# Residue replacements in a minibinder against bacterial dUTP diphosphatase

Target, bacterial dUTP diphosphatase: MRKVAKFSKVSFEQFVEDCKGILGDVYIENKMEYLSEKYKNINIPKRSTACSAGHDISTPFNIKMTPHQSITIPTGLRCEMDRDYVMLIFPRSSLGIKKGMTIANTVPVVDADYTYADNEGHIFICIKNNGEDMLELEEGDKIVQAVFVPFGVADEEEITTERTGGIGSTGK

Starting minibinder: SEEREERKRELLERGEERVRRVVERFGDDDDIAYLNARSETEDLKEEARELGIVEEFQERLAEILLSR

Computed backbone of the complex, before any changes:
């Protein structure tokens, strides 16, 4: 099988910055040791078997969600990939089928140049509980899976726009 | 103006109420309280910016989360 991508962590500084959200510096400055432990425990995604297409992405946080609630998870992860590939993100089938978990933008499309965004390509996952019961997950649980797909483009003469923003994230 | 100060007060109260509900429901776990407080209040960020009270808003919400 061809290897076309490499997962890594964003810098700790980027992880902290993206975890601030509306809660800001006061909350985060009081939680630096806590975030440091979260960051150390972030696992690089890997496939379950040698023939699996999906690379499992884990949550750094314990999760508890009531029915119909949405939350955004800063994964602490980034991904470099060959420019002729795209990363597609899907729910883990057990969570989708048994628990009614969905991804808010259905199938996130992560472009190869997202890794150059100002947030270092920080991958955020927004999940929704469409089930009838409380959705509970623990730190380290696999929540979604990433698949790398070769793609074609429509006929255009020039595209010179460069990515700078954190498109595909809901943390900002 | 008095209307602008009223809008600020109403926004602060709204944000605080949401975070208190999160703490009441999920206050036993730092992760769960954090993610839910962030999720429940992120839509208020733009209005806080328009009113020039982002820092005060952040401090009020953080105090509730940190005091649990």
């Amino acid at each position: 099988m061809r290897k076309v991508a490499k997962f890594s962590k964003v810098s700790f500084e980027q992880f902290v910055e993206d975890c601030k959200g509306i809660l800001g510096d006061v909350y985060i400055e009081n939680k630096m040791e806590y975030l440091s432990e979260k960051y150390k425990n972030i696992n690089i995604p890997k496939r379950s078997t040698a023939c699996s297409a999906g690379h499992d992405i884990s949550t750094p946080f314990n999760i508890k969600m009531t029915p119909h609630q949405s939350i955004t998870i800063p994964t602490g992860l980034r991904c470099e990939m060959d420019r002729d590939y795209v990363m597609l993100i899907f729910p883990r089938s057990s969570l989708g089928i048994k628990k009614g978990m969905t991804i808010a933008n259905t199938v996130p499309v992560v472009d190869a140049d997202y890794t150059y965004a100002d947030n270092e390509g920080h991958i955020f996952i927004c999940i929704k509980n469409n089930g009838e019961d409380m959705l509970e997950l623990e730190e380290g649980d696999k929540i979604v899976q990433a698949v790398f797909v070769p793609f074609g483009v429509a006929d255009e003469e020039e595209i010179t726009t460069e990515r700078t923003g954190g498109i595909g994230s809901t943390g900002k | 103006s008095e209307e602008r100060e009223e809008r600020k007060r109403e926004l602060l109260e709204r944000g605080e109420e949401r975070v208190r509900r999160v703490v009441e429901r999920f206050g036993d776990d730092d992760d769960i309280a954090y993610l839910n407080a962030r999720s429940e209040t992120e839509d208020l960020k733009e209005e806080a910016r328009e009113l020039g009270i982002v820092e005060e808003f952040q401090e009020r919400l953080a105090e509730i989360l940190l005091s649990r």

All structures and outcomes here are computed predictions, untested by experiment.

## F26->Y

Here's what F26->Y did to the starting binder: it left predicted affinity about unchanged. Either ring rested against target K64, and the added hydroxyl found no hydrogen-bond partner.

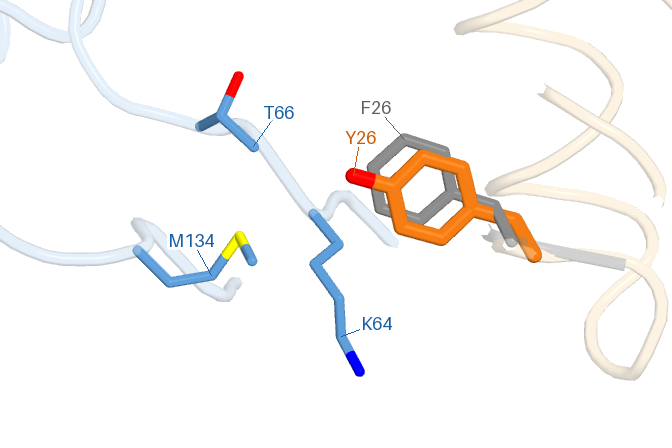
F26->Y near target K64, T66 and M134, with the old side chain gray, the new one orange and target residues blue. Dashes in these pictures mark polar contacts in a single prediction; a bond that most other predictions lack is treated as absent in the text.

## F26->Q + Y34->F

This pair seemed inconsequential for predicted binding. Binder Q26 traded packing for hydrogen bonds to target Q69 and the K64 backbone. Binder F34 lost tyrosine's bond to the target C19 backbone but stayed against C19, L23, Y27 and F61. The changes may have offset each other, or both mattered little.

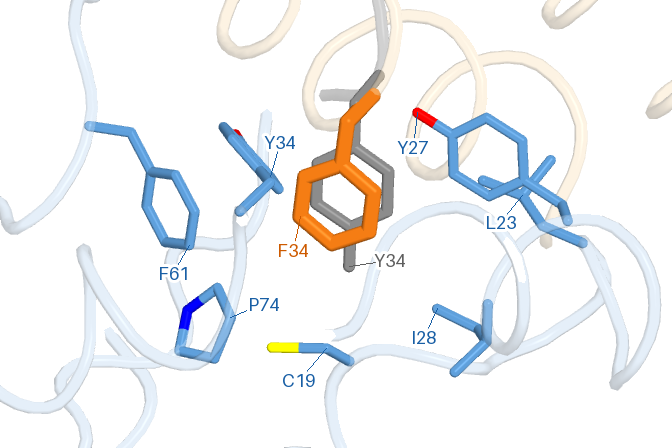
Binder Y34->F among target C19, L23, Y27 and F61.

## N36->Q + Q58->E

Modeling suggested that, upon N36->Q + Q58->E, the binder retained its affinity. Although longer, binder Q36 made the same hydrogen bonds to target Q69 and the K64 backbone. Binder E58 added target I22 to its contacts with L23 and G24, but its charge formed no salt bridge.

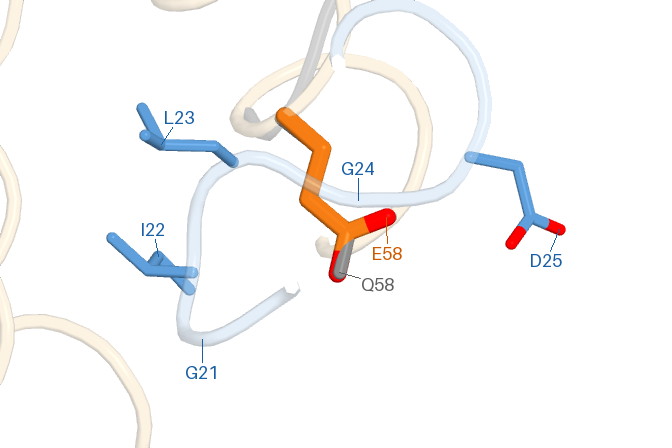
Q58->E beside target I22, L23 and G24.

## L35->M

This design and the current lead, still the starting sequence, were predicted to bind about equally. Methionine kept leucine's contacts with target F61 and I71 and reached I73, while binder R38 lost its bond to the target D18 backbone. Either hydrophobic side chain apparently suited this patch.

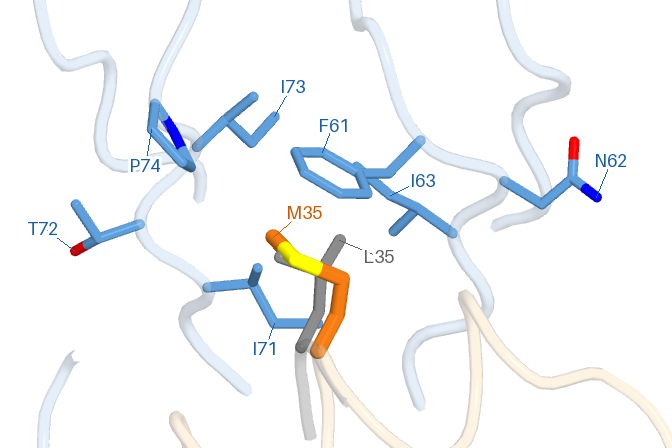
L35->M near target F61, I71 and I73.

## L11->V + F26->Y

These replacements kept computed affinity about where it was. Binder position 11 had no consistent contact with the target as either residue, and Y26 again simply took over the packing against target K64.

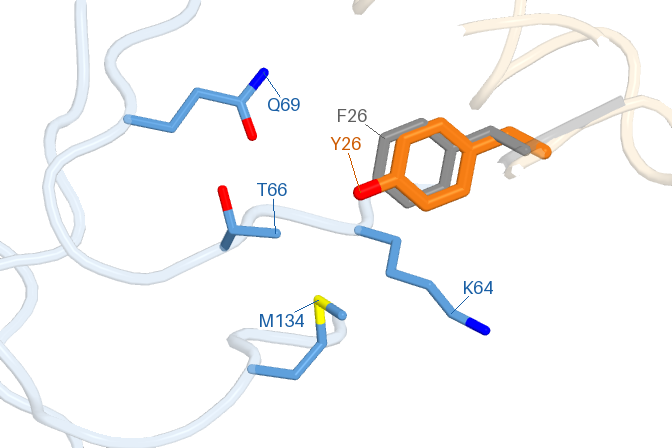
F26->Y near target K64, T66 and Q69.

## Y34->F + E40->K

Placed in the current lead, this pair appeared favorable to predicted binding, and both replacements were carried forward. Binder F34 gave up the bond to the target C19 backbone while keeping its largely hydrophobic surroundings. Binder E40 had grazed target Q69, and K40 grazed both T66 and Q69. Elsewhere, binder Q58 reached target I22, and binder L61 reached target L23.

Neither replacement was tested alone, and Y34->F had brought no gain alongside F26->Q, so the credit could not be assigned.

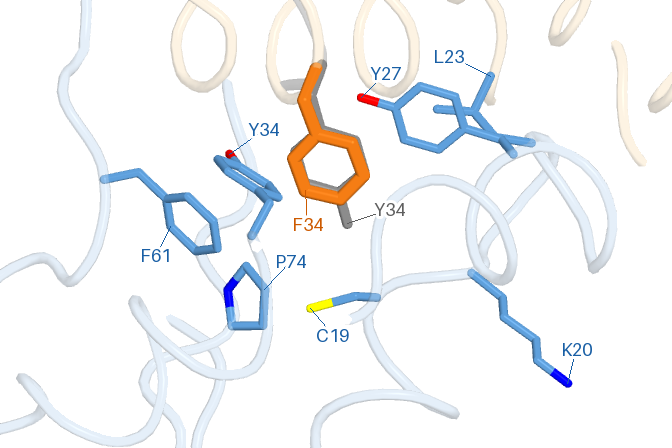
Binder Y34->F beside target C19, L23, Y27 and F61.

## F26->Q + A62->L

Modeling suggested that this pair cost the binder much of its affinity. Binder F26 had rested on target K64, and binder A62 on target V26 and Y27, but the new design could not be placed reliably. Since F26->Q had been tolerated in another pair, crowding by leucine was the likelier cause.

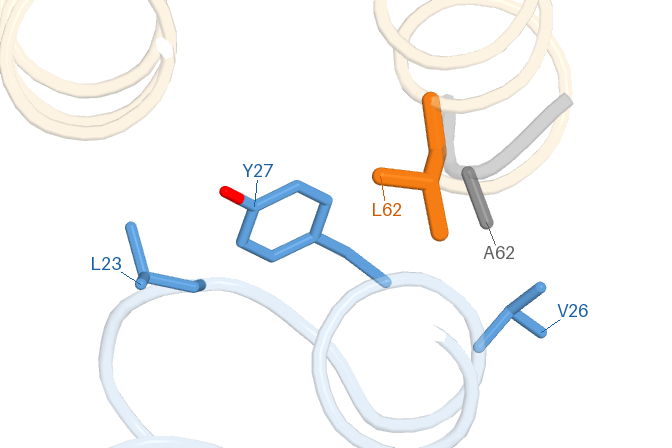
A62->L with target L23, V26 and Y27.

## R38->K + L66->F

Versus the current lead, this design was predicted to bind more weakly. Binder position 38 shifted from target L23 to I22. Binder F66 kept leucine's contacts with target Y27 and N30 and spread onto V26 and K31. Broader contact did not mean a better fit, and either replacement could have been responsible.

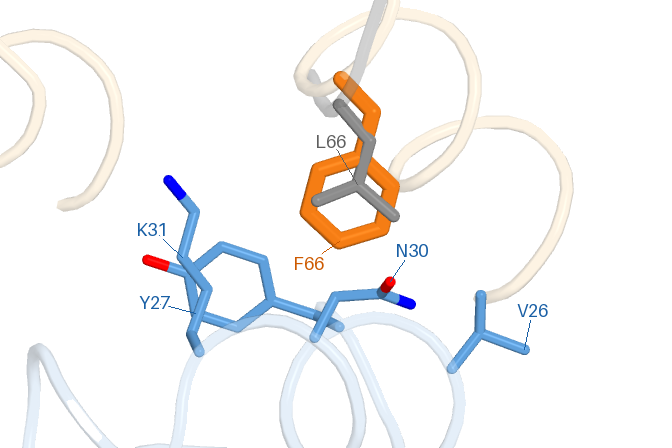
L66->F near target V26, Y27, N30 and K31.

## I32->Q

I32->Q left modeled affinity essentially unchanged. Glutamine added hydrogen bonds to the target backbone at N62 and K64. Meanwhile, binder D29 lost its bond to target N62, binder D30 its salt bridge to target K31, and binder F26 its contact with target K64. Gains and losses plausibly cancelled.

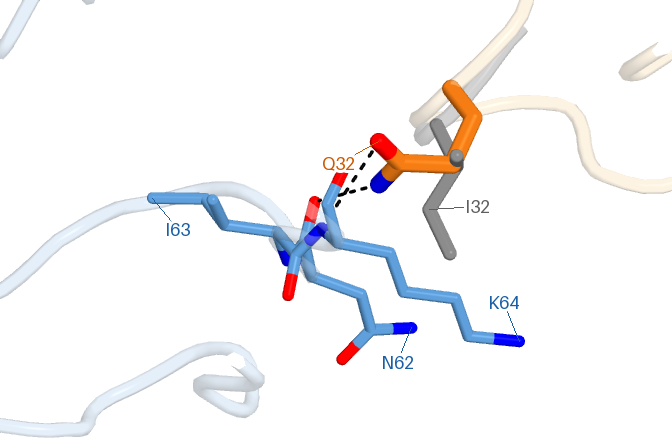
I32->Q along target N62, I63 and K64.

## Q58->F

Q58->F seemed to favor predicted binding and joined the current lead. Phenylalanine covered target I22, L23 and G24, as glutamine had, but a hydrophobic ring probably matched this nonpolar patch better than an amide or the earlier carboxylate. Packing around target I22 also reorganized, with binder F34 and R38 taking over from K45 and F57.

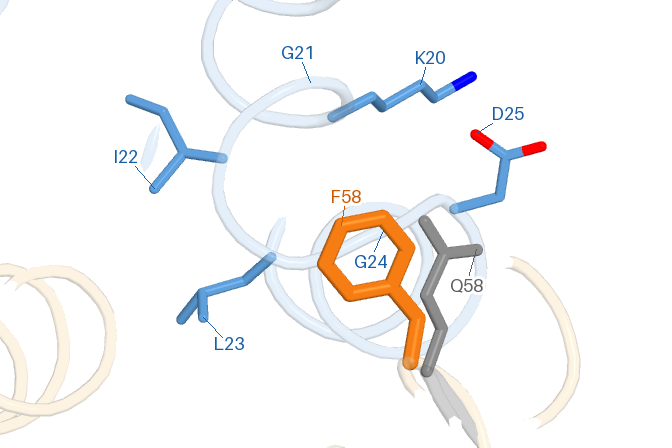
Q58->F beside target I22, L23 and G24.

## L66->M

Upon L66->M, the binder lost a great deal of modeled affinity. Methionine touched target Y27 and N30 just as leucine had, and binder F34 and R68 even gained contacts with target Y27. The contacts did not explain the drop.

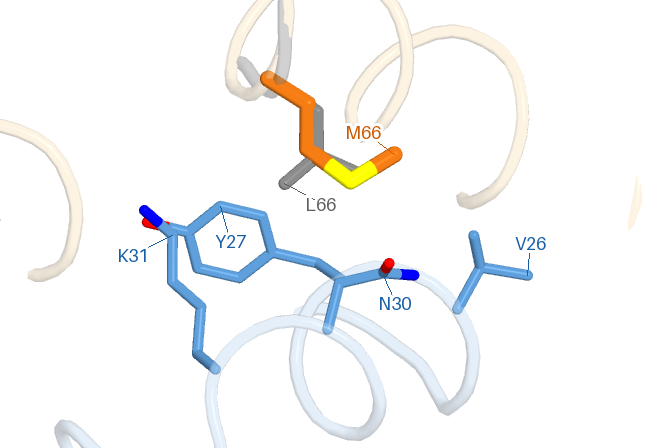
L66->M near target Y27 and N30.

## E59->T + A62->L

This design was predicted to bind far more weakly than the current lead. Binder position 59 gave up only a glancing contact with target V26. Binder L62 extended beyond target V26 and Y27 to L23, which lost its contacts with binder A37 and F58. That suggested leucine was wedging the surfaces apart.

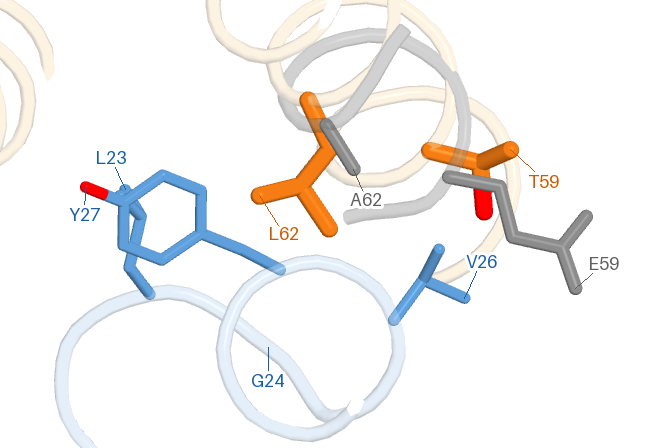
E59->T + A62->L facing target L23, V26 and Y27.

## A62->V

Here's what A62->V did: it sharply lowered predicted affinity. Valine met the same target residues as alanine, V26 and Y27. This single replacement isolated binder position 62 and, together with both leucine designs, implied that there was room for little more than a methyl group.

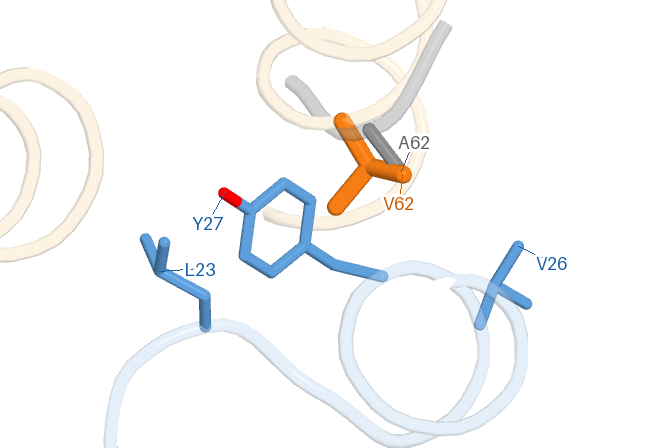
A62->V facing target L23, V26 and Y27.

## F26->Y + K45->L

In the current lead, this pair appeared favorable to computed binding, and both replacements were kept. Binder Y26 stayed on target K64. Binder K45 had bonded to the target G21 backbone; L45 made no lasting target contact, and binder R38 took over that bond. Binder F34 also gained packing against target Y27 and I28.

F26->Y alone had been neutral in the starting binder, which hinted at an indirect benefit from K45->L, though that was never tested separately.

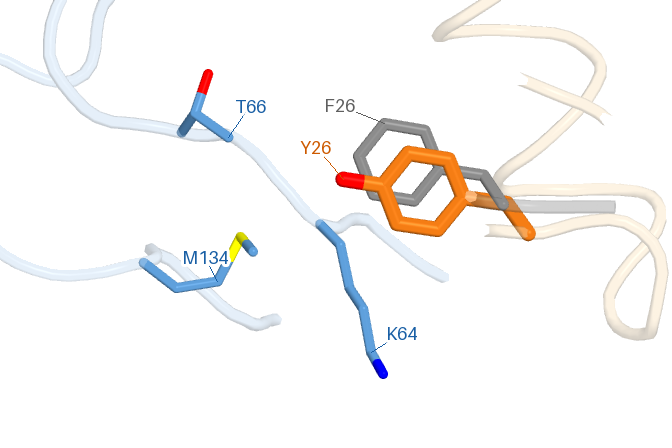
F26->Y beside target K64, T66 and M134.

## F58->I

Modeling suggested that the binder lost affinity upon F58->I. The ring had spanned target I22, L23 and G24, whereas isoleucine reached only L23. Hydrophobicity alone apparently fell short without the breadth to cover the patch.

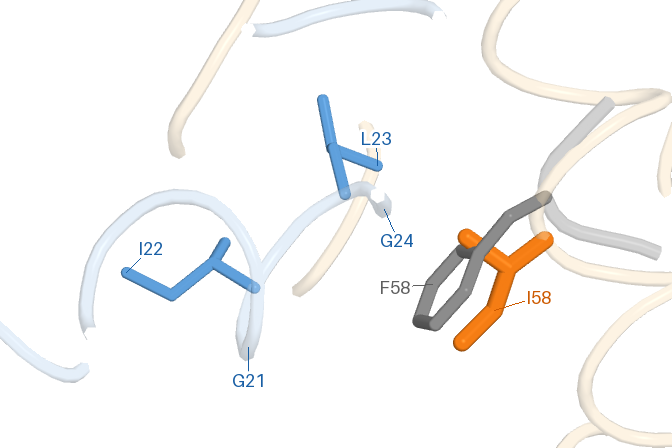
F58->I near target I22, L23 and G24.

## D31->P + I32->Q

Against the current lead, this design was expected to bind far more weakly. Binder D31 had formed a salt bridge with target K38 and hydrogen bonds with target Y34 and the N62 backbone. Proline, lacking both a carboxylate and a backbone NH, kept only packing against target Y34.

Binder Q32 bonded to the target K64 backbone, but binder D29 and D30 lost their polar contacts. Since I32->Q alone had been tolerated earlier, proline was the probable cause.

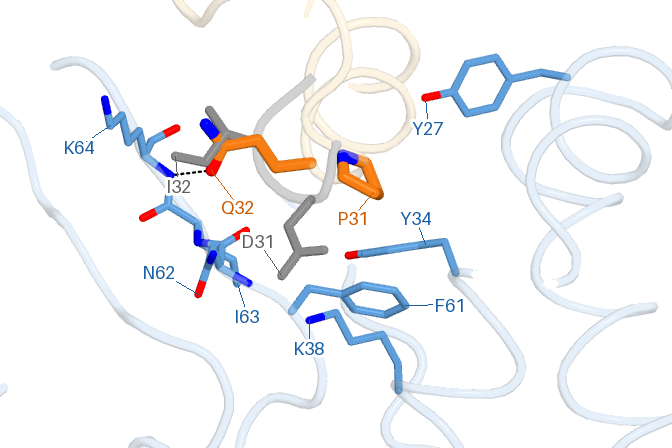
D31->P + I32->Q near target Y34, K38, N62 and K64.

## The resulting design and what the target wants

The best design carried F26->Y + Y34->F + E40->K + K45->L + Q58->F and was predicted to bind far better than the start, with a confidently modeled interface.

Its sequence: SEEREERKRELLERGEERVRRVVERYGDDDDIAFLNARSKTEDLLEEARELGIVEEFFERLAEILLSR

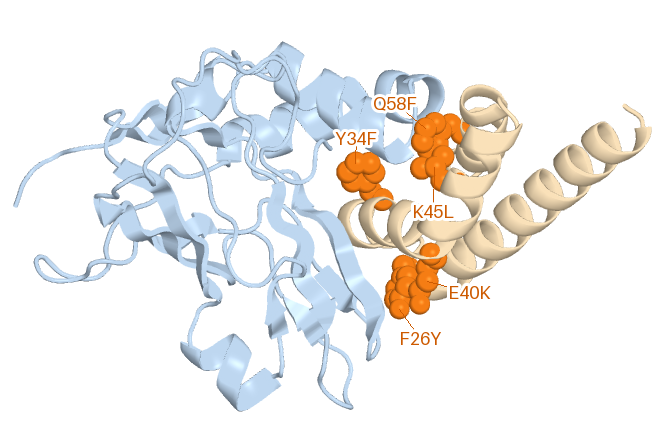
The final complex, with the target pale blue, the binder pale orange and the replaced side chains as orange spheres.

The predictions favored hydrophobic coverage of the target's C19 to I28 stretch. That meant phenylalanine at binder position 34, also reaching target F61, and a broad ring at binder position 58 over target I22, L23 and G24. Against target Y27, they favored a small alanine at binder position 62 and leucine at 66.

They also favored keeping the polar anchors: binder D31 against target Y34, K38 and N62, and an amide at binder position 36 for target K64 and Q69. Binder positions 26, 32 and 35 were more forgiving, while binder K40 and L45 were supported only as members of pairs.

In the binder, the predictions argued against anything bulkier at position 62, isoleucine at 58, methionine at 66, the R38->K + L66->F pair and, most likely, proline at 31.